The target is the transcription regulator PadR N-terminal domain-containing protein from Bacilli.

Target sequence: MTETAFYILLSLLTPMHGYAIMKHVATITNQRVILSAGTMYGTLQKLERTELIRFVTAEDQRKIYQITPAGRRQLTAERARLGELMANSRMLEQ

Starting minibinder sequence: ESIIEKLEKWFDYSLKNPKNLEKLLEELKEMKEFYRELYERDRDEELETIVDILDTYIDIVEDEIEKQ

Computed backbone of the complex, before any changes:
Amino acid sequence: MTETAFYILLSLLTPMHGYAIMKHVATITNQRVILSAGTMYGTLQKLERTELIRFVTAEDQRKIYQITPAGRRQLTAERARLGELMANSRMLEQ
Amino acid sequence: ESIIEKLEKWFDYSLKNPKNLEKLLEELKEMKEFYRELYERDRDEELETIVDILDTYIDIVEDEIEKQ
Repeated sequence: MTETAFYILLSLLTPMHGYAIMKHVATITNQRVILSAGTMYGTLQKLERTELIRFVTAEDQRKIYQITPAGRRQLTAERARLGELMANSRMLEQ
Repeated sequence: ESIIEKLEKWFDYSLKNPKNLEKLLEELKEMKEFYRELYERDRDEELETIVDILDTYIDIVEDEIEKQ
């Protein structure tokens, strides 16, 4: 899973529209990750096609998305994978 | 170069050199309506993506206007 996809899925634990997602990702990464609109919507399209997120509703023509149960499972699996990488990287301490 | 790539370059340039943010907002709204009408006739996913991107650009510019 890409870092972009991971942070977008994380943001969508709360239903959000596109600009809100961009702001949320910037905030939680302390401005390290700044998504362009093109990258963000390209990633949303992929996540929707694989059913990891879903369209919820439109508010003032803003599409609201949220994570699915499948998306939550994939986030959980990715977190476990990253934890395994972190644990194994302790070899650097020797 | 795709339409989306050209649009992002144009928007990045326009936001860095804003002569009039309200004019930029009007241009974005006109562009959105143009692509929205194209999408209504030809249900191409790329056209829908372009409309969504333009909606986000409108949100960004509206925030910039509010900061003034």

All structures and binding outcomes described here come from computation rather than measurement.

What does E48W, on the binder's third helix, do to the starting design?

Prediction: Computed binding goes down sharply. The binder's E48 forms a salt bridge with target K63. Tryptophan instead lies against target F55, A58 and K63 and hydrogen-bonds to the backbone of Q61. Contacts shift elsewhere too: binder T49 gains a hydrogen bond to target K63, while binder D52 loses its salt bridge to that lysine and binder K32 loses its hydrogen bond to target Q61. The new contacts apparently cannot make up for losing the charge pairing around K63. The starting design remains the template, meaning the best design so far, on which each variant is built.

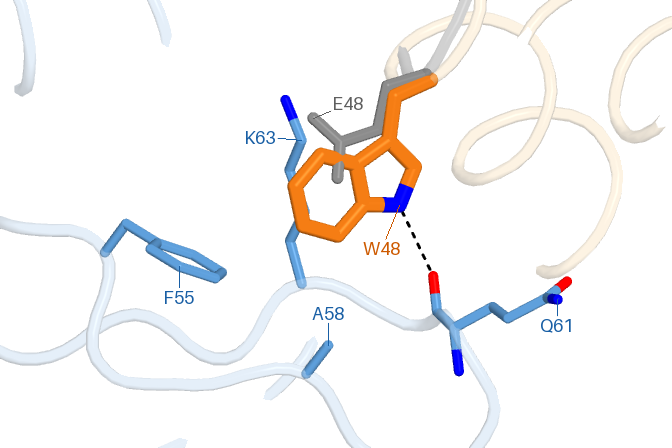
E48W with the old binder laid onto the new pose, showing the old side chain in gray, the new one in orange and target F55, A58, Q61 and K63 in blue. These views use one predicted model apiece and draw its polar contacts as dashes; only those that persist from model to model count as bonds in the text.

How does R36K, an exchange of positive side chains on the binder's second helix, fare?

Prediction: It finishes about level with the template. The arginine has no lasting contact with the target, and the lysine only grazes target Q61. With the charge preserved and so little contact at stake, there is probably not much to gain or lose. The template keeps R36.

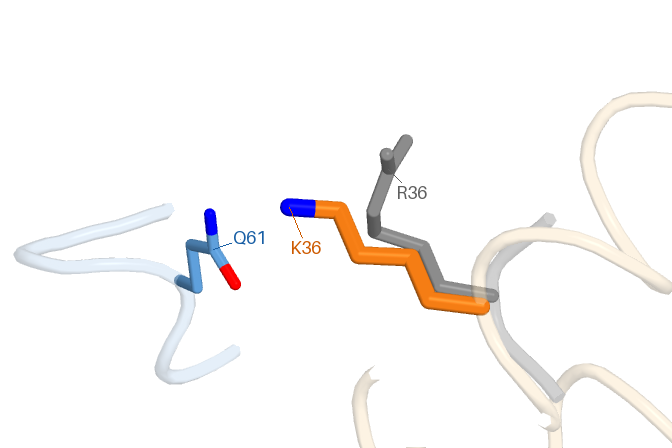
R36K beside target Q61.

What happens with I53L, in the middle of the binder's third helix?

Prediction: The variant comes out behind. Binder I53 nestles against target A37, G38 and Y41, whereas leucine keeps only the contact with A37. The two side chains are the same size and both are hydrophobic, so shape is the likely issue. Isoleucine branches right next to the backbone, while leucine branches one carbon farther out, which seems to suit this patch less well.

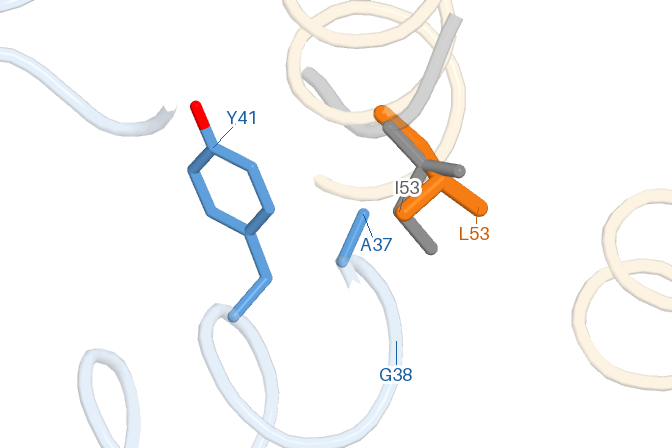
I53L with target A37, G38 and Y41.

What about D63L, toward the end of the same binder helix?

Prediction: This edit is predicted to diminish binding greatly. Binder D63 both rests against target Y19 and hydrogen-bonds to it. Leucine still touches the tyrosine, but its side chain has no polar atoms to offer. A tyrosine has a hydroxyl as well as an aromatic ring, and the result suggests that a polar partner matters at this spot. The aspartate stays.

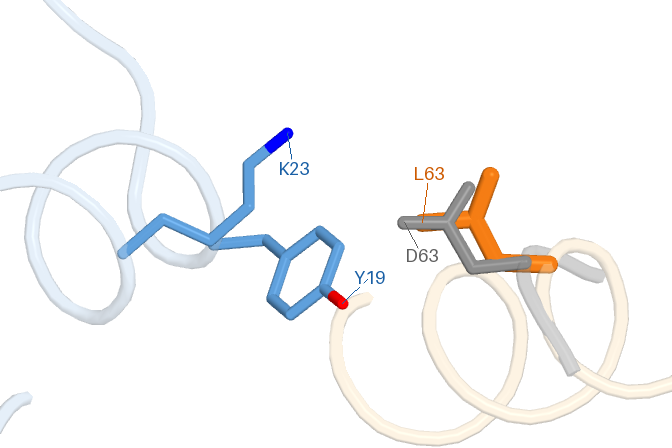
D63L with target Y19 and K23.

How does I53V, which trims a carbon from the binder's isoleucine, compare with the template?

Prediction: Computed binding is essentially unchanged. Valine holds on to target A37 and Y41 and gives up the contact with G38. Like isoleucine, it branches at the beta carbon, and it preserves the Y41 contact that leucine loses. That hints that reaching Y41 matters more than reaching G38. With no clear gain, the edit is not carried forward.

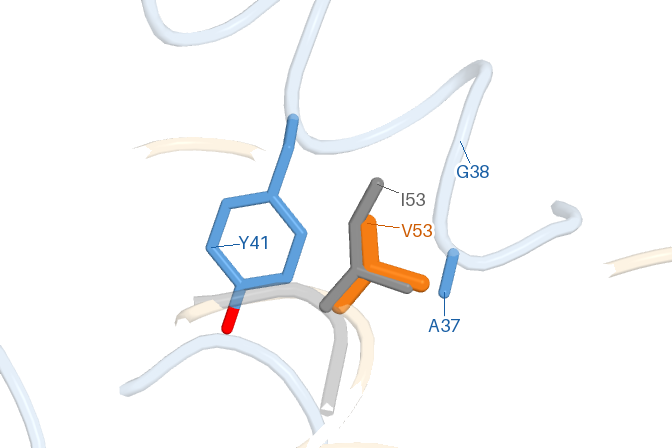
I53V next to target A37, G38 and Y41.

And what does I53W, a large aromatic side chain at that binder position, do?

Prediction: It comes out far behind the template. Where isoleucine sits against target A37, G38 and Y41, the tryptophan variant cannot be placed on the target with any certainty, so there are no new contacts to interpret. One plausible reading is that the double ring is too bulky for a place where the binder's helix runs close to a target helix.

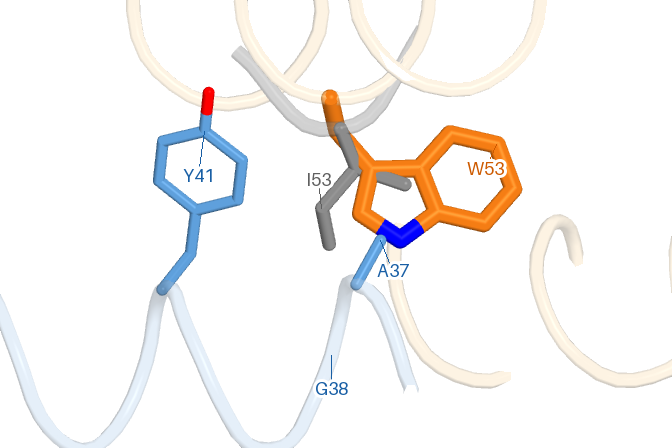
I53W with target A37, G38 and Y41.

What is the effect of D52V, one position earlier on the binder's third helix?

Prediction: Computed binding goes down. Binder D52 lies against target Y41 and K63 and forms a salt bridge with the lysine. Valine still touches both residues but has no charge to pair with K63, and the neighboring binder I53 also slips away from target G38. The missing salt bridge is the likeliest cause, which would mean that simply filling this space is not enough.

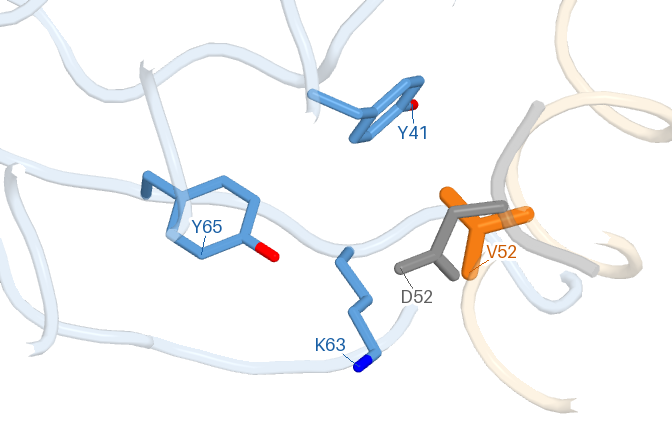
D52V among target Y41, K63 and Y65.

Where does E45T, near the start of the binder's third helix, leave the design?

Prediction: The variant and the template come out about even. Binder E45 only brushes target Q45 and R49, and the shorter, neutral threonine keeps just a faint contact with Q45. This glutamate appears to sit at the rim of the interface, where its charge contributes little. The template is unchanged.

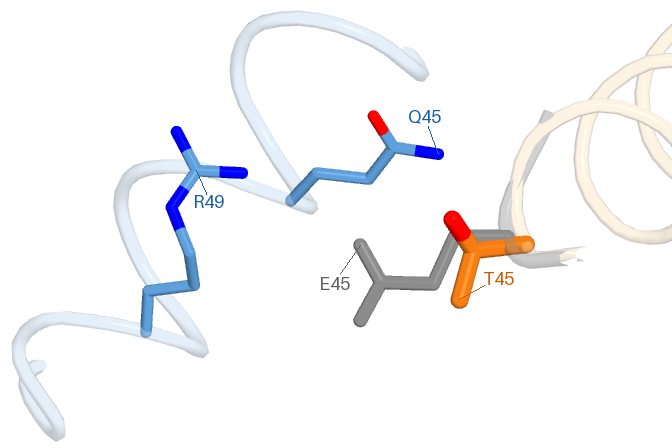
E45T near target Q45 and R49.

What comes of E8D, which shortens an acidic side chain on the binder's first helix?

Prediction: Computed binding goes up. Binder E8 hydrogen-bonds to target S36 and to the backbone of G38, and aspartate makes the same bonds, so the contacts alone do not explain the gain. These target residues lie where a loop leads into a helix, a setting in which exposed backbone NH groups often welcome a carboxylate. Aspartate has one fewer rotatable bond and may give up less freedom to sit there. The E8D variant becomes the template.

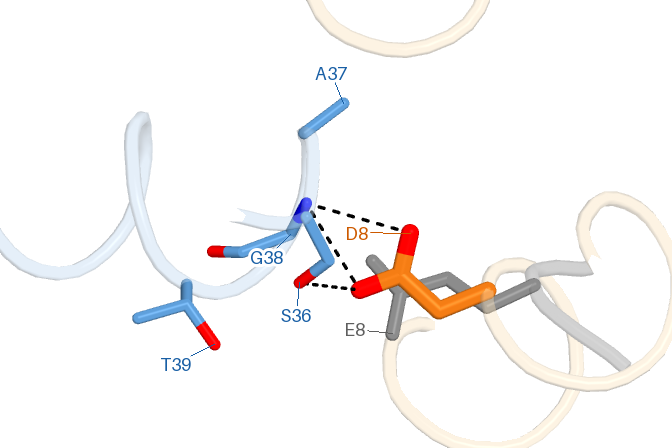
E8D with target S36, A37, G38 and T39.

With D8 in place, how does K32R on the binder's second helix fare?

Prediction: Computed binding holds steady. Binder K32 hydrogen-bonds to Q61, in a target loop, and arginine does the same. Both side chains are long, positive hydrogen-bond donors, so either seems able to serve the glutamine. The template retains its lysine.

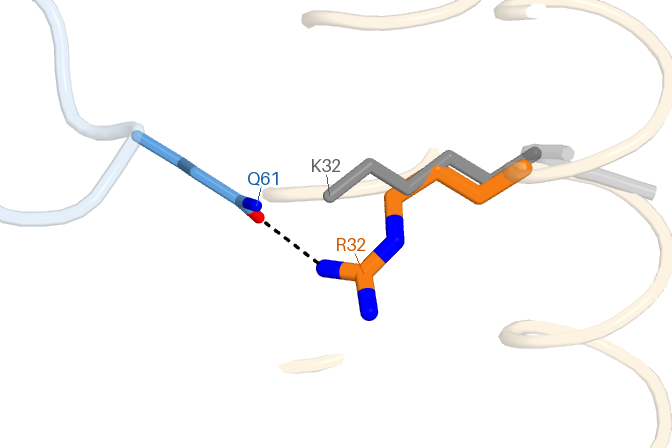
K32R beside target Q61.

What does D52N, which turns an acid on the binder's third helix into an amide, do?

Prediction: The edit is predicted to diminish binding. Asparagine stays against target Y41 but loses both the salt bridge and the close contact that aspartate has with target K63. Because asparagine is nearly the same size and shape as aspartate, this is a cleaner test of charge than valine. Together, the two variants point to the negative charge as the valuable feature of binder D52.

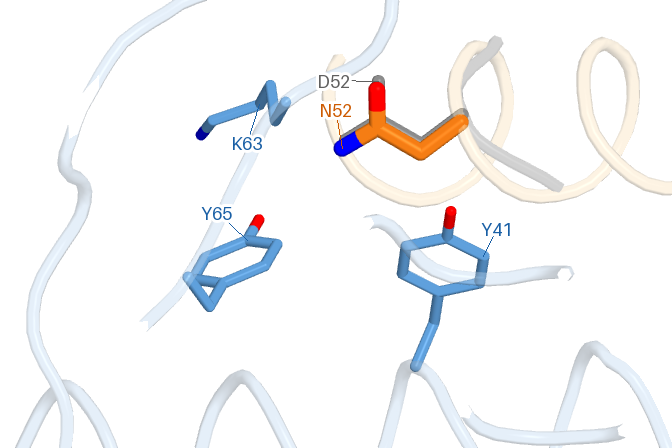
D52N with target Y41, K63 and Y65.

What happens when D55R reverses a charge on the binder's third helix?

Prediction: The variant comes out ahead. Binder D55 hardly reaches target Q61, while the longer arginine lies along both Q61 and R62. Binder D59, a helical turn away, also settles against target R62. The edit does put two positive charges close together, which is normally unfavorable. The added contact presumably outweighs that cost, and the acidic D59 may soften the repulsion. The template now carries E8D+D55R.

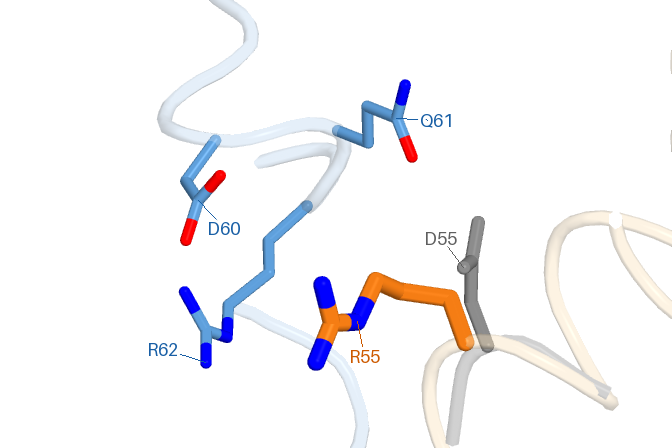
D55R alongside target D60, Q61 and R62.

How does I60V, farther along that binder helix, compare?

Prediction: There is little to separate it from the template in computed binding. Binder I60 leans on target Y19, and valine maintains the contact despite being a carbon smaller. Either of these branched hydrophobic side chains seems sufficient to meet the tyrosine, and I60 stays.

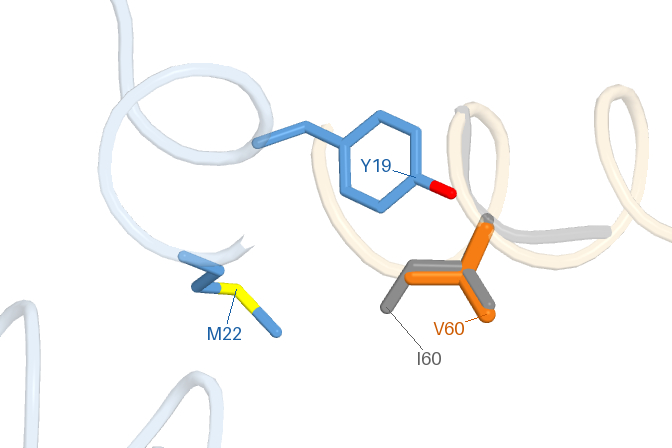
I60V with target Y19 and M22.

What about D63I, which puts a beta-branched hydrophobic residue near the end of the binder's third helix?

Prediction: Computed binding goes down. Isoleucine remains in contact with target Y19 but cannot make the aspartate's hydrogen bond. Leucine shows the same pattern with different branching, so the loss of the polar group is a more likely explanation than the shape of its replacement.

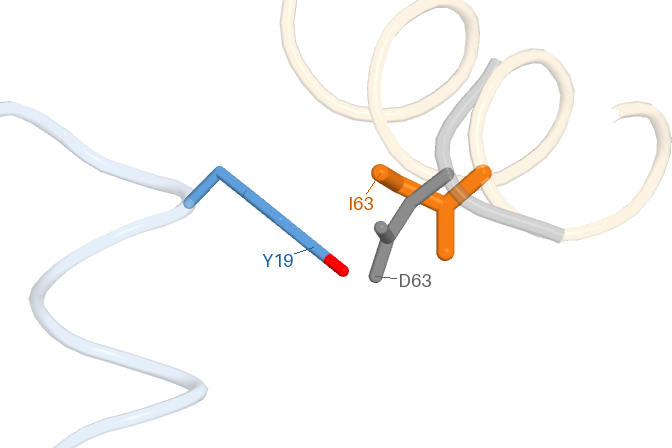
D63I beside target Y19.

How does the binder edit I53V behave on the E8D+D55R template?

Prediction: Once again it makes no appreciable difference. In this template, binder I53 touches target A37 and Y41, and valine touches the same pair. A similar result in two backgrounds supports the idea that a compact, beta-branched side chain is what suits this position. The template keeps isoleucine.

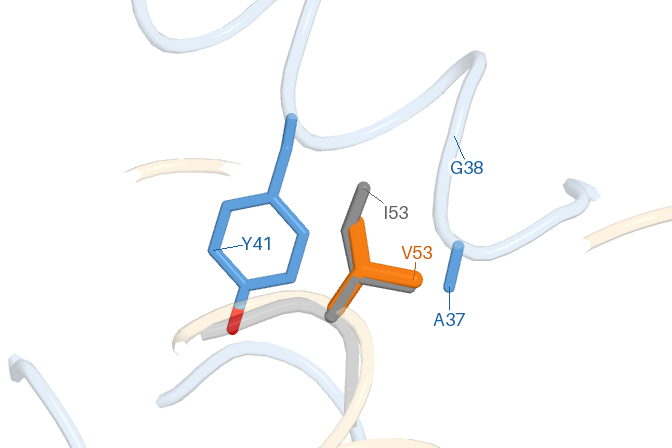
I53V shown with target A37, G38 and Y41.

And what does K32R, on the binder's second helix, do now that R55 is present?

Prediction: It comes out roughly even with the template. Arginine preserves the lysine's hydrogen bond to target Q61 and this time also rests against that glutamine. The extra contact brings no clear benefit in computed binding, a reminder that touching more of the target does not automatically improve a design. The edit is not adopted.

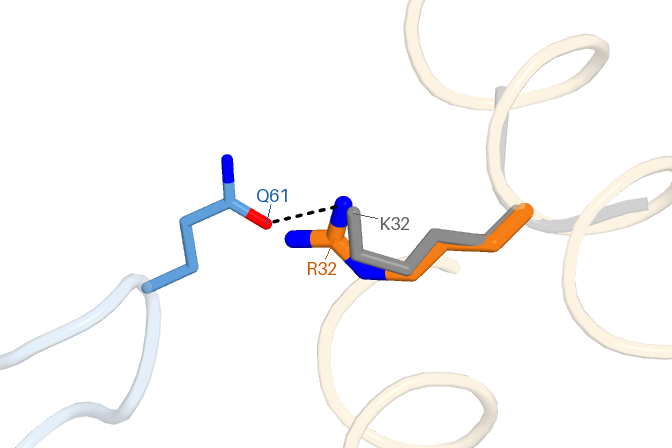
K32R shown with target Q61.

What is the effect of the binder edit D63L on the E8D+D55R template?

Prediction: The variant falls behind. As before, leucine keeps the contact with target Y19 and forfeits the hydrogen bond. Binder I4 picks up a contact with target G38 elsewhere, but that evidently does not compensate. Each hydrophobic replacement tried for binder D63 lowers computed binding, which strengthens the case for its hydrogen bond to the tyrosine.

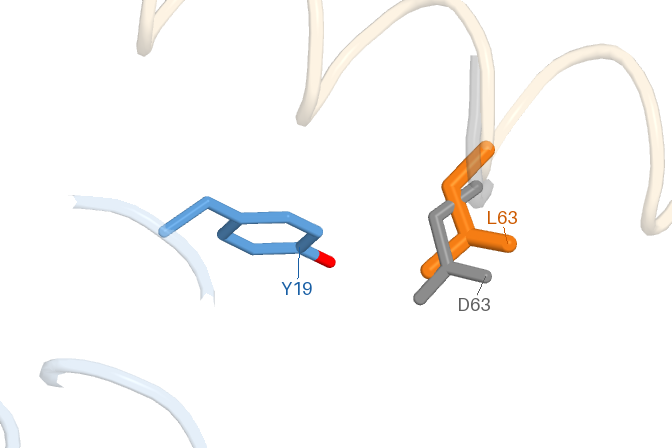
D63L next to target Y19.

What does E1M, in the loop at the binder's N-terminus, do?

Prediction: Computed binding stays about where it is. Neither glutamate nor methionine makes a persistent contact with the target. Going from a charged side chain to a hydrophobic one is a big chemical change, but it probably happens too far from the target to matter. E1 remains in the template.

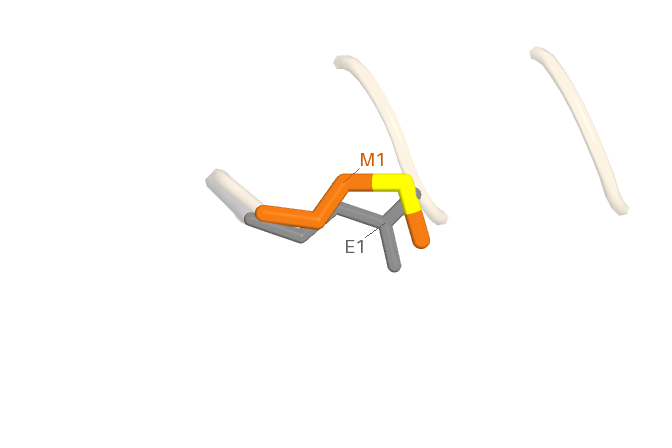
E1M, with no target residue near enough to be drawn.

How does K23A, on the binder's second helix, fare?

Prediction: The edit leaves computed binding much the same. Binder K23 does not engage the target in any consistent way, and neither does alanine. Since alanine sits comfortably in helices, the binder's fold probably has little reason to shift either. The template stays as it is.

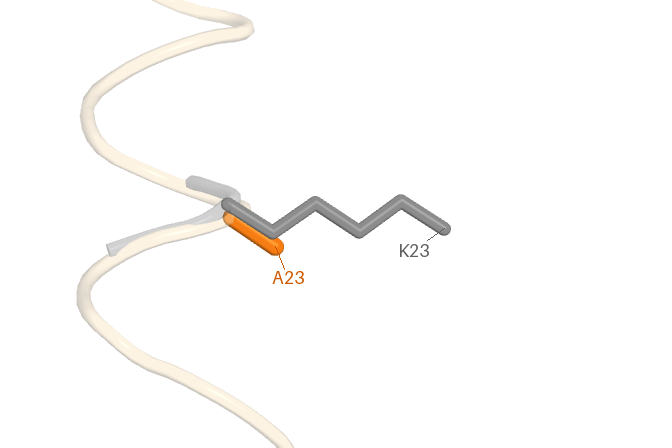
K23A on the binder, with no target residue close enough to show.

The best design overall is E8D+D55R, which comes out far ahead of the starting design in the prediction and has a confidently modelled interface.

Final sequence: ESIIEKLDKWFDYSLKNPKNLEKLLEELKEMKEFYRELYERDRDEELETIVDILRTYIDIVEDEIEKQ

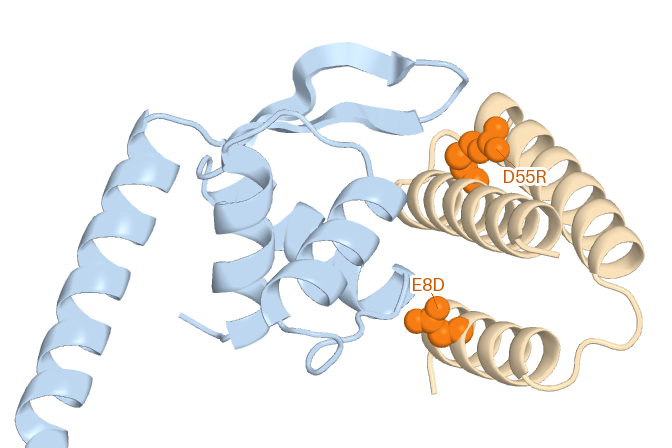
The whole final complex, with the target in pale blue, the binder in pale orange and the side chains changed by E8D+D55R as orange spheres.

The predictions favor a binder that lays its third helix across this target, with acidic side chains flanking a compact hydrophobic center. Binder E48 and D52 pair with target K63, and every replacement tried at either position lowers computed binding. In the center, binder position 53 does best with isoleucine or valine against target A37 and Y41. At the far end, target Y19 is met by isoleucine or valine at binder position 60 and by a hydrogen-bonding aspartate at position 63. Binder T49 and T56 hydrogen-bond to target Q45 and Y41 respectively, binder Y57 touches target A37, and binder D59 forms a salt bridge with target R62, though no variant tests these positions.

The predicted gains come from a short acid at binder position 8, bonded to target S36 and the G38 backbone, and from an arginine at binder position 55 that reaches target Q61 and R62. Lysine and arginine serve about equally at binder position 32, and the edits tried at positions 1, 23, 36 and 45 matter little. The predictions argue against removing the acids that face target K63, putting leucine or tryptophan at binder position 53, and trading the hydrogen bond to target Y19 for a purely hydrophobic contact.